Substitutions in a nanobody against a viral Holliday junction resolvase

The target is a viral Holliday junction resolvase: MSNAAAAKGTRFETSIVKKLTELTGIKYIRVPLSGASTFAKGDIMIDLRSGKMSNYCIECKSYADDQITGNLLYPGGQVFDQWLEQTFRQATNMSSKPMLIFKKDRGKPIVALDFEVPEVVNQMRVTRKTGTVYLYLFDDVMPLIKDTLYK

The starting nanobody, numbered sequentially rather than by an antibody scheme: QVQLQESGGGLVQPGGSLRLSCAASGDLSNLFNTGWYRQAPGHQRELVAVKFIGDRTYYTESVKGRFTISRDNARKMVYLQMNSLKPEDTAVYYCNAAVYSITGDDVSFEEYWGQGTQVTVSS

Modelled complex:
Amino acid sequence: MSNAAAAKGTRFETSIVKKLTELTGIKYIRVPLSGASTFAKGDIMIDLRSGKMSNYCIECKSYADDQITGNLLYPGGQVFDQWLEQTFRQATNMSSKPMLIFKKDRGKPIVALDFEVPEVVNQMRVTRKTGTVYLYLFDDVMPLIKDTLYK
Amino acid sequence: QVQLQESGGGLVQPGGSLRLSCAASGDLSNLFNTGWYRQAPGHQRELVAVKFIGDRTYYTESVKGRFTISRDNARKMVYLQMNSLKPEDTAVYYCNAAVYSITGDDVSFEEYWGQGTQVTVSS
Repeated sequence: MSNAAAAKGTRFETSIVKKLTELTGIKYIRVPLSGASTFAKGDIMIDLRSGKMSNYCIECKSYADDQITGNLLYPGGQVFDQWLEQTFRQATNMSSKPMLIFKKDRGKPIVALDFEVPEVVNQMRVTRKTGTVYLYLFDDVMPLIKDTLYK
Repeated sequence: QVQLQESGGGLVQPGGSLRLSCAASGDLSNLFNTGWYRQAPGHQRELVAVKFIGDRTYYTESVKGRFTISRDNARKMVYLQMNSLKPEDTAVYYCNAAVYSITGDDVSFEEYWGQGTQVTVSS
């Protein structure tokens, strides 16, 4: 991963931290790769000084190109599948629900959930070997599920 | 800064029970999780059970329903109750803890380990 790609990933994580904090009134923080422990997984968590813990293991991915394309129909090797595998595995390790947040350059954040939010009309259902996920724009879905984000 | 000391290991018959204890000392103000790992000869160390802040727990599949992790915050103790023990549970069991620190908008974790306690399940 280049230094430019790492910086882009950090800026994306920071922007999502700000969005979640603003949405919930609860401070979110980044989990930098160098600070991750054996079982503290995900890219973003709630500031533990709040006394609250996220119900989701949140993985953030920023990439130059759109990863939701017809190439998903081809066998093997798709980046989106790698993101899902990592997100689901990490969520299991944290005894949490999976949440993948990703964007392409100049795009808006998209959230992948393993459950449907039928109130959001603009959605995609994607069935992969890892499981079925439902994709939403962050700004469309997160206000509707914000009360489920922590306990 | 955190010290962990395990006890309670030993030899037990198949089907028996043991309770492992882990005494924690030092600066525990930012404790994130505590857990138990095990390592059998010739195998890599594997996660057995972890208890996070907020009462969330995780168990590896092979011990679900048989092992229970618990914590006594007043005594700074972590326990692993192991029931219905099998020969394949034979291993050195290690207590583990993660402590967090926050700098700005970033969190980091430090992990601490005990020295281990031997559990042997044999007839």

All structures and effects on binding are a prediction model's presumably sensible guesses, not measurements.

1. Y100N and D105N change CDR3 of the starting design, our first reference. Binder Tyr100 rests on target Leu48, while Asp105 makes a salt bridge to target Lys27 and a backbone hydrogen bond to Arg30. Predicted binding is much weaker, and the reference stays. The variant cannot be placed reliably; losing the ring, the charge or both may be responsible.

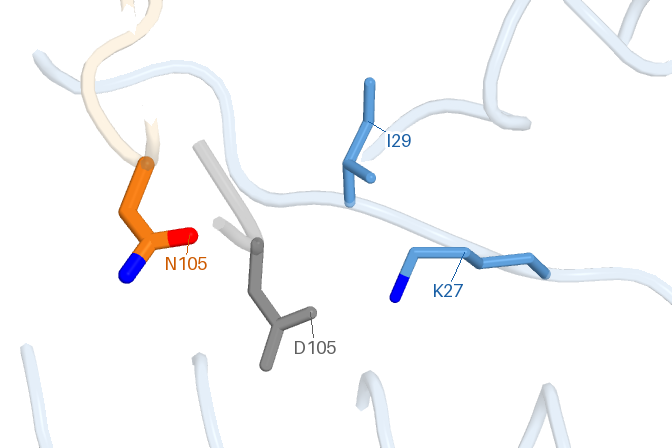
D105N laid onto the earlier pose, with the old side chain gray, the new one orange, and target Lys27 and Ile29 blue. In every panel, a dashed line is a polar contact in that particular model; the description keeps to bonds found in a majority of the models.

2. V99L enlarges a CDR3 residue that has no lasting contact with the target. The variant scores far below the reference and is dropped. No dependable pose emerges, and the contacts do not explain the loss.

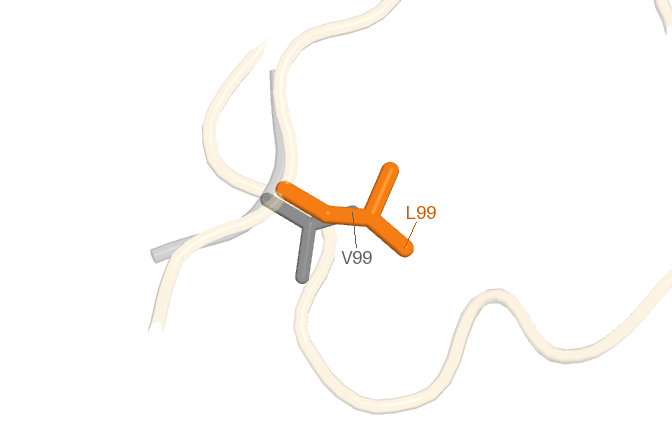
V99L, with no target residue near enough to draw.

3. N33S shortens a CDR1 residue lying against target Phe39, and D106T replaces a CDR3 aspartate that touches target Pro32 and forms a salt bridge with Arg30. The pair outperforms the reference in silico and is carried forward. Ser33 only grazes Phe39, Thr106 still meets Arg30 and Pro32, and binder Phe109 gains contact with target Leu48. That salt bridge appears dispensable, though neither substitution can be credited alone.

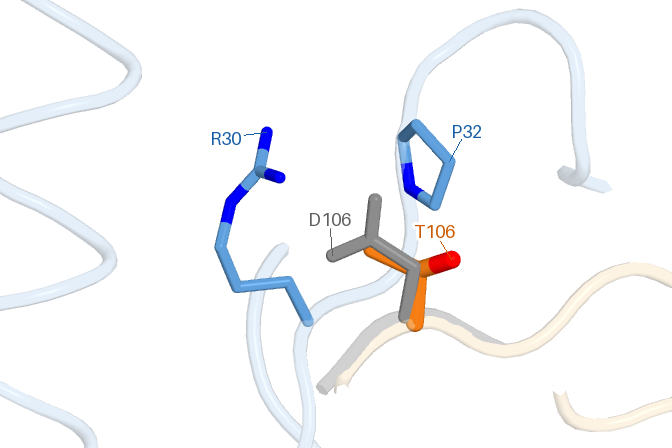
D106T beside target Arg30 and Pro32.

4. F52I removes a CDR2 ring that sits against target Phe39, Met53 and Met94, while D105K reverses a charge where the binder's backbone bonds to target Arg30. The design underperforms badly in silico and is set aside, with no trustworthy pose. Isoleucine may fill the hydrophobic patch poorly, and lysine may be repelled by target Lys27.

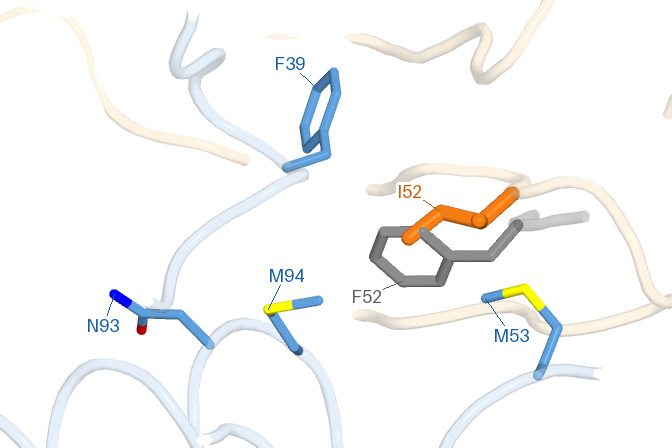
F52I among target Phe39, Met53, Asn93 and Met94.

5. This step combines T57I in CDR2 with A98I and T103D in CDR3. Thr57 hydrogen-bonds through its backbone to target Ser95; the other two make no consistent contact. Predicted binding is weaker, so the reference holds. Ile57 loses that bond, Ile98 reaches target Phe39, and Asp103 stays free. Despite some gains elsewhere, binder Asn96 loses Phe39 and binder Phe32 loses target Ala40 and Met53, suggesting that added bulk disturbs existing packing.

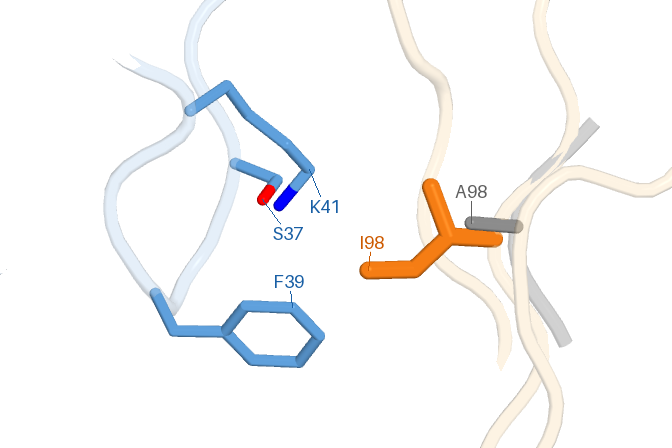
A98I near target Ser37, Phe39 and Lys41.

6. T57I and V99L return, together with S108T in CDR3. Thr57 bonds to target Ser95, Val99 has no regular partner, and Ser108 touches target Gly35. The variant scores about level with the reference, which is retained. Contacts at all three positions are unchanged, plausibly because a backbone bond can survive a new side chain and threonine resembles serine.

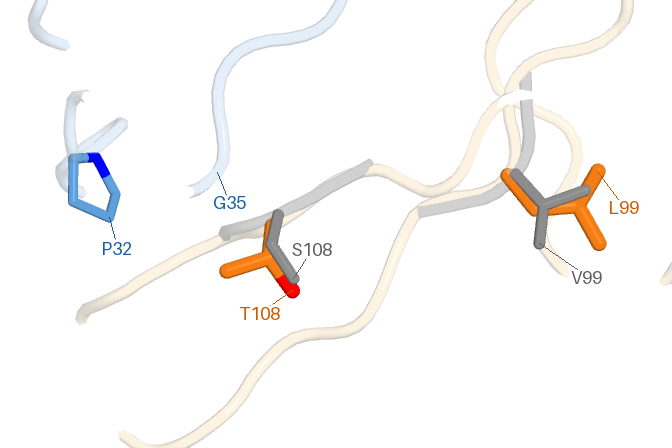
S108T and V99L, with target Pro32 and Gly35.

7. Y58H in CDR2 accompanies Y100H and S108G. Tyr58 lies against target Thr92, Tyr100 touches target Leu48 and bonds to its backbone, and Ser108 meets target Gly35. Predicted binding is far weaker, and none is kept. Without a reliable pose the cause is uncertain: histidines offer less hydrophobic surface, and glycine may loosen the loop.

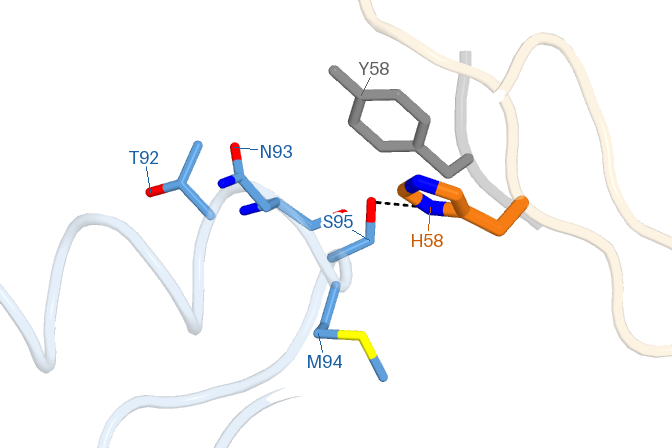
Y58H beside target Thr92, Asn93, Met94 and Ser95.

8. Y58F takes the hydroxyl off the ring touching target Thr92, while A98N and V99L alter residues without stable target contacts. This design scores above the reference and replaces it. Phe58 now also reaches target Asn93, Asn98 brushes target Lys41, and Leu99 remains unengaged. Binder Arg56 adds hydrogen bonds to target Asn55 and the Met53 backbone, although binder Tyr37 loses target Thr38 and Phe39. Better seating of CDR2 may explain the gain, which belongs to the three jointly.

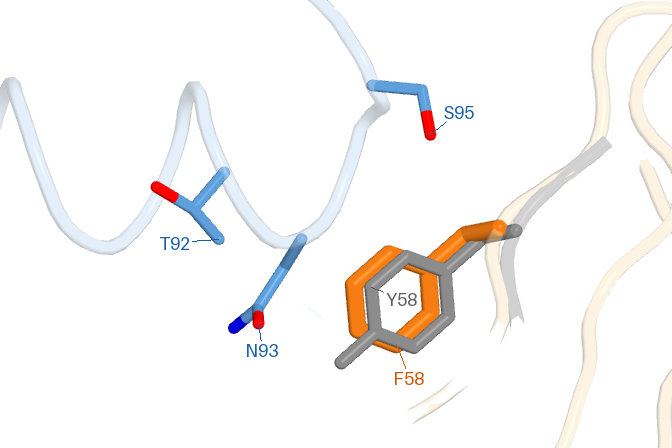
Y58F with target Thr92, Asn93 and Ser95.

9. F32V in CDR1 comes with N98I and Y100W. Phe32 nestles among target Lys41, Met45, Leu48, Met53 and Met94; Asn98 skims Lys41, and Tyr100 covers Leu48. In silico the combination greatly underperforms and is discarded. The nanobody adopts a different pose, with Val32 on target Leu48 and Arg49, Ile98 on target Phe39, and Trp100 on Arg49. Valine may be too small to anchor the original arrangement, though the other substitutions could contribute.

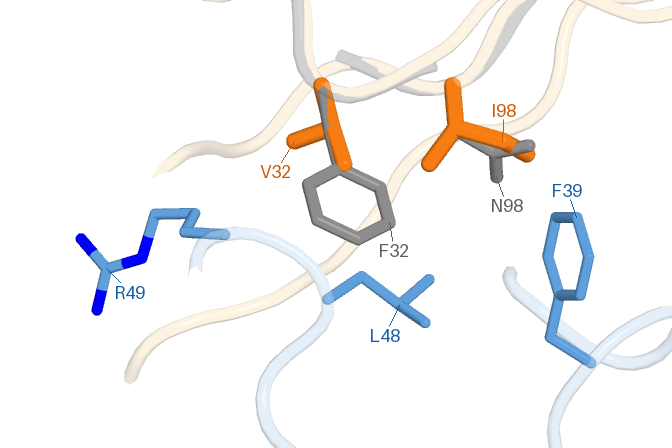
F32V and N98I, the old binder laid onto the new pose, with target Phe39, Leu48 and Arg49.

10. V50I and F52M in CDR2 join I102L in CDR3. Val50 grazes target Phe39, Phe52 contacts target Phe39, Met53 and Met94, and Ile102 spans target Ile29 and Arg49. The result scores far below the reference, which stands. Ile50 meets Phe39 more fully, but Met52 loses Met53 and Leu102 loses Ile29. All the replacements are hydrophobic, so side-chain shape probably matters here.

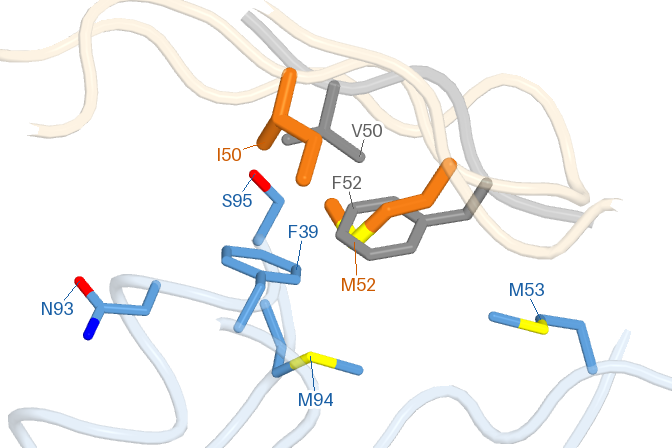
F52M and V50I among target Phe39, Met53, Asn93, Met94 and Ser95.

11. R56Y in CDR2 is combined with G104S and V107T in CDR3. Arg56 hydrogen-bonds to target Asn55, Ser96 and the backbone of Met53 and Ser54. Gly104 lightly touches target Lys27, and Val107 rests on target Ile29 and Val31 while bonding to the Arg30 backbone. Predicted binding is much weaker, and the variant is dropped. No convincing pose forms, perhaps because tyrosine cannot reproduce arginine's bonds and threonine brings a hydroxyl to a nonpolar surface.

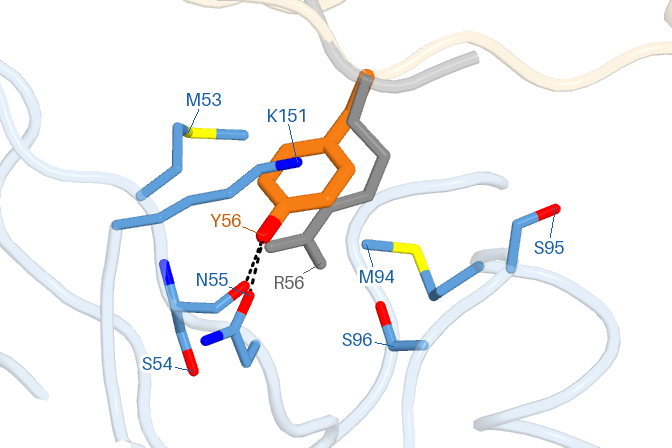
R56Y with target Met53, Ser54, Asn55, Ser95 and Ser96.

12. N98I alone replaces the binder asparagine at the edge of target Lys41. It underperforms sharply in silico and is not kept. Ile98 lies against target Phe39, while binder Ile53 loses target Gly51 and Arg56 loses its bond to the target Met53 backbone. A branched hydrophobic residue here seems to win a local contact at the expense of CDR2's fit.

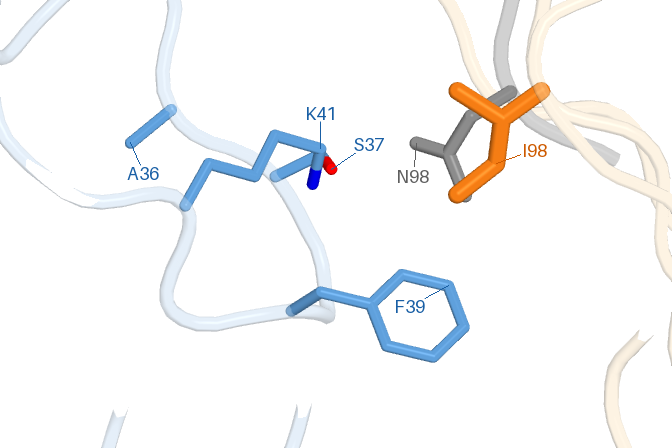
N98I near target Ala36, Ser37, Phe39 and Lys41.

13. R56M changes only the arginine that lies along target Met53 and Ser95 and bonds to the surrounding polar groups. The design scores far below the reference and is rejected. Its pose is unresolved. Methionine keeps a long chain but lacks the charged, hydrogen-bonding tip, which is therefore probably what this site needs.

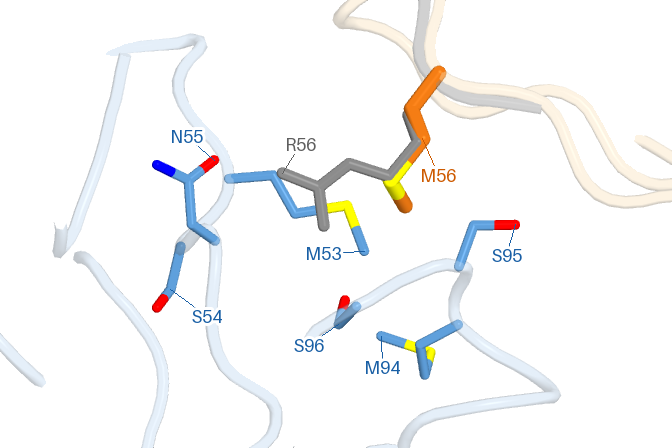
R56M laid onto the earlier pose, with target Met53, Ser54, Asn55, Ser95 and Ser96.

14. G54Q gives a side chain to a CDR2 glycine that just reaches target Gly51. Predicted binding is stronger, and this becomes the reference. Gln54 leans on target Lys52 and hydrogen-bonds to the Met53 backbone. Binder Asn98 gains a bond to target Lys41 and framework Leu47 meets target Asn93, while binder Ile53 loses Gly51. Glutamine likely helps by extending the hold on the target loop that Arg56 already engages.

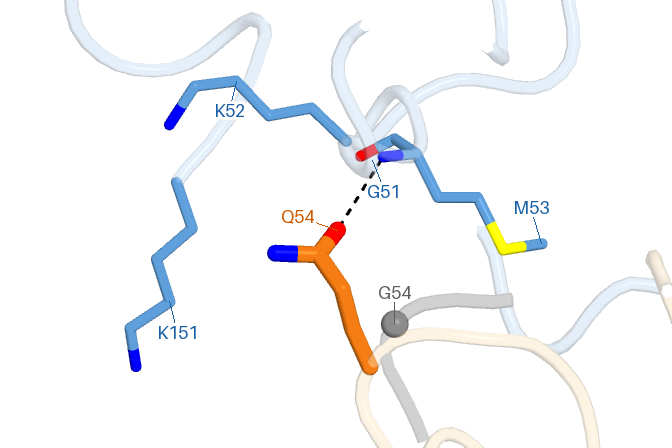
G54Q beside target Gly51, Lys52, Met53 and Lys151.

15. F58K and N98Q are tried with F109D in CDR3. Phe58 covers target Thr92 and Asn93, Asn98 bonds to target Lys41, and Phe109 sits among target Val31, Lys41, Met45 and Leu48. The variant underperforms heavily in silico, leaving the reference in place. It has no reliable pose. Burying aspartate in a largely hydrophobic pocket is a plausible cause, but the three effects cannot be separated.

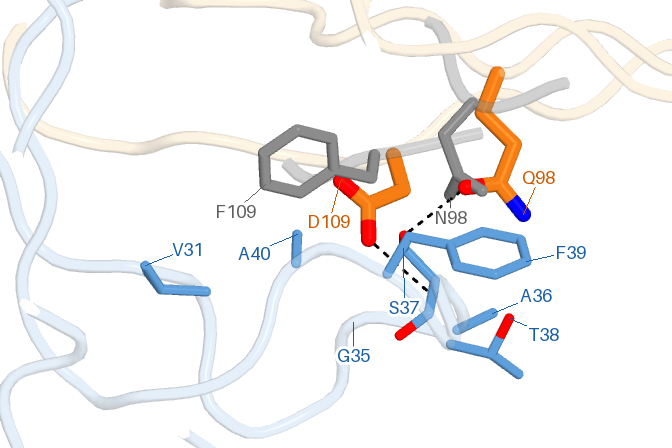
F109D and N98Q with target Val31 and the stretch from Gly35 to Ala40.

The best design comes from step 14, carries N33S, G54Q, Y58F, A98N, V99L and D106T, and scores far above the start: QVQLQESGGGLVQPGGSLRLSCAASGDLSNLFSTGWYRQAPGHQRELVAVKFIQDRTFYTESVKGRFTISRDNARKMVYLQMNSLKPEDTAVYYCNANLYSITGDTVSFEEYWGQGTQVTVSS

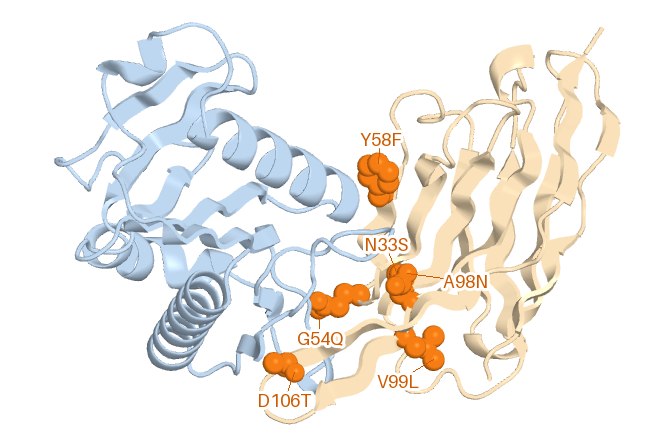
The final complex, with the target pale blue, the binder pale orange and side chains that differ from the start as orange spheres.

Against this target, the predictions favor phenylalanines at binder positions 32, 52 and 109, covering the hydrophobic surface formed by target Val31, Phe39, Met45, Leu48, Met53 and Met94. Binder Phe58, Tyr100, Ile102 and Val107 extend that packing. Substitutions at these positions were always grouped, so each one's importance is inferred.

Among polar contacts, the clearest support is for binder Arg56 and Gln54, both tested singly and both bonding to the target backbone around Met53. The favored design also places Asn98 against target Lys41 and Asp105 against target Lys27, and pairs the CDR3 backbone with target Arg30. Binder position 106 appears to need no charge.

The predictions disfavor isoleucine at binder position 98, replacing Arg56, and combinations that trade interface rings for smaller or charged side chains. Context matters too: V99L is very costly alone in the starting design, yet is tolerated in later combinations.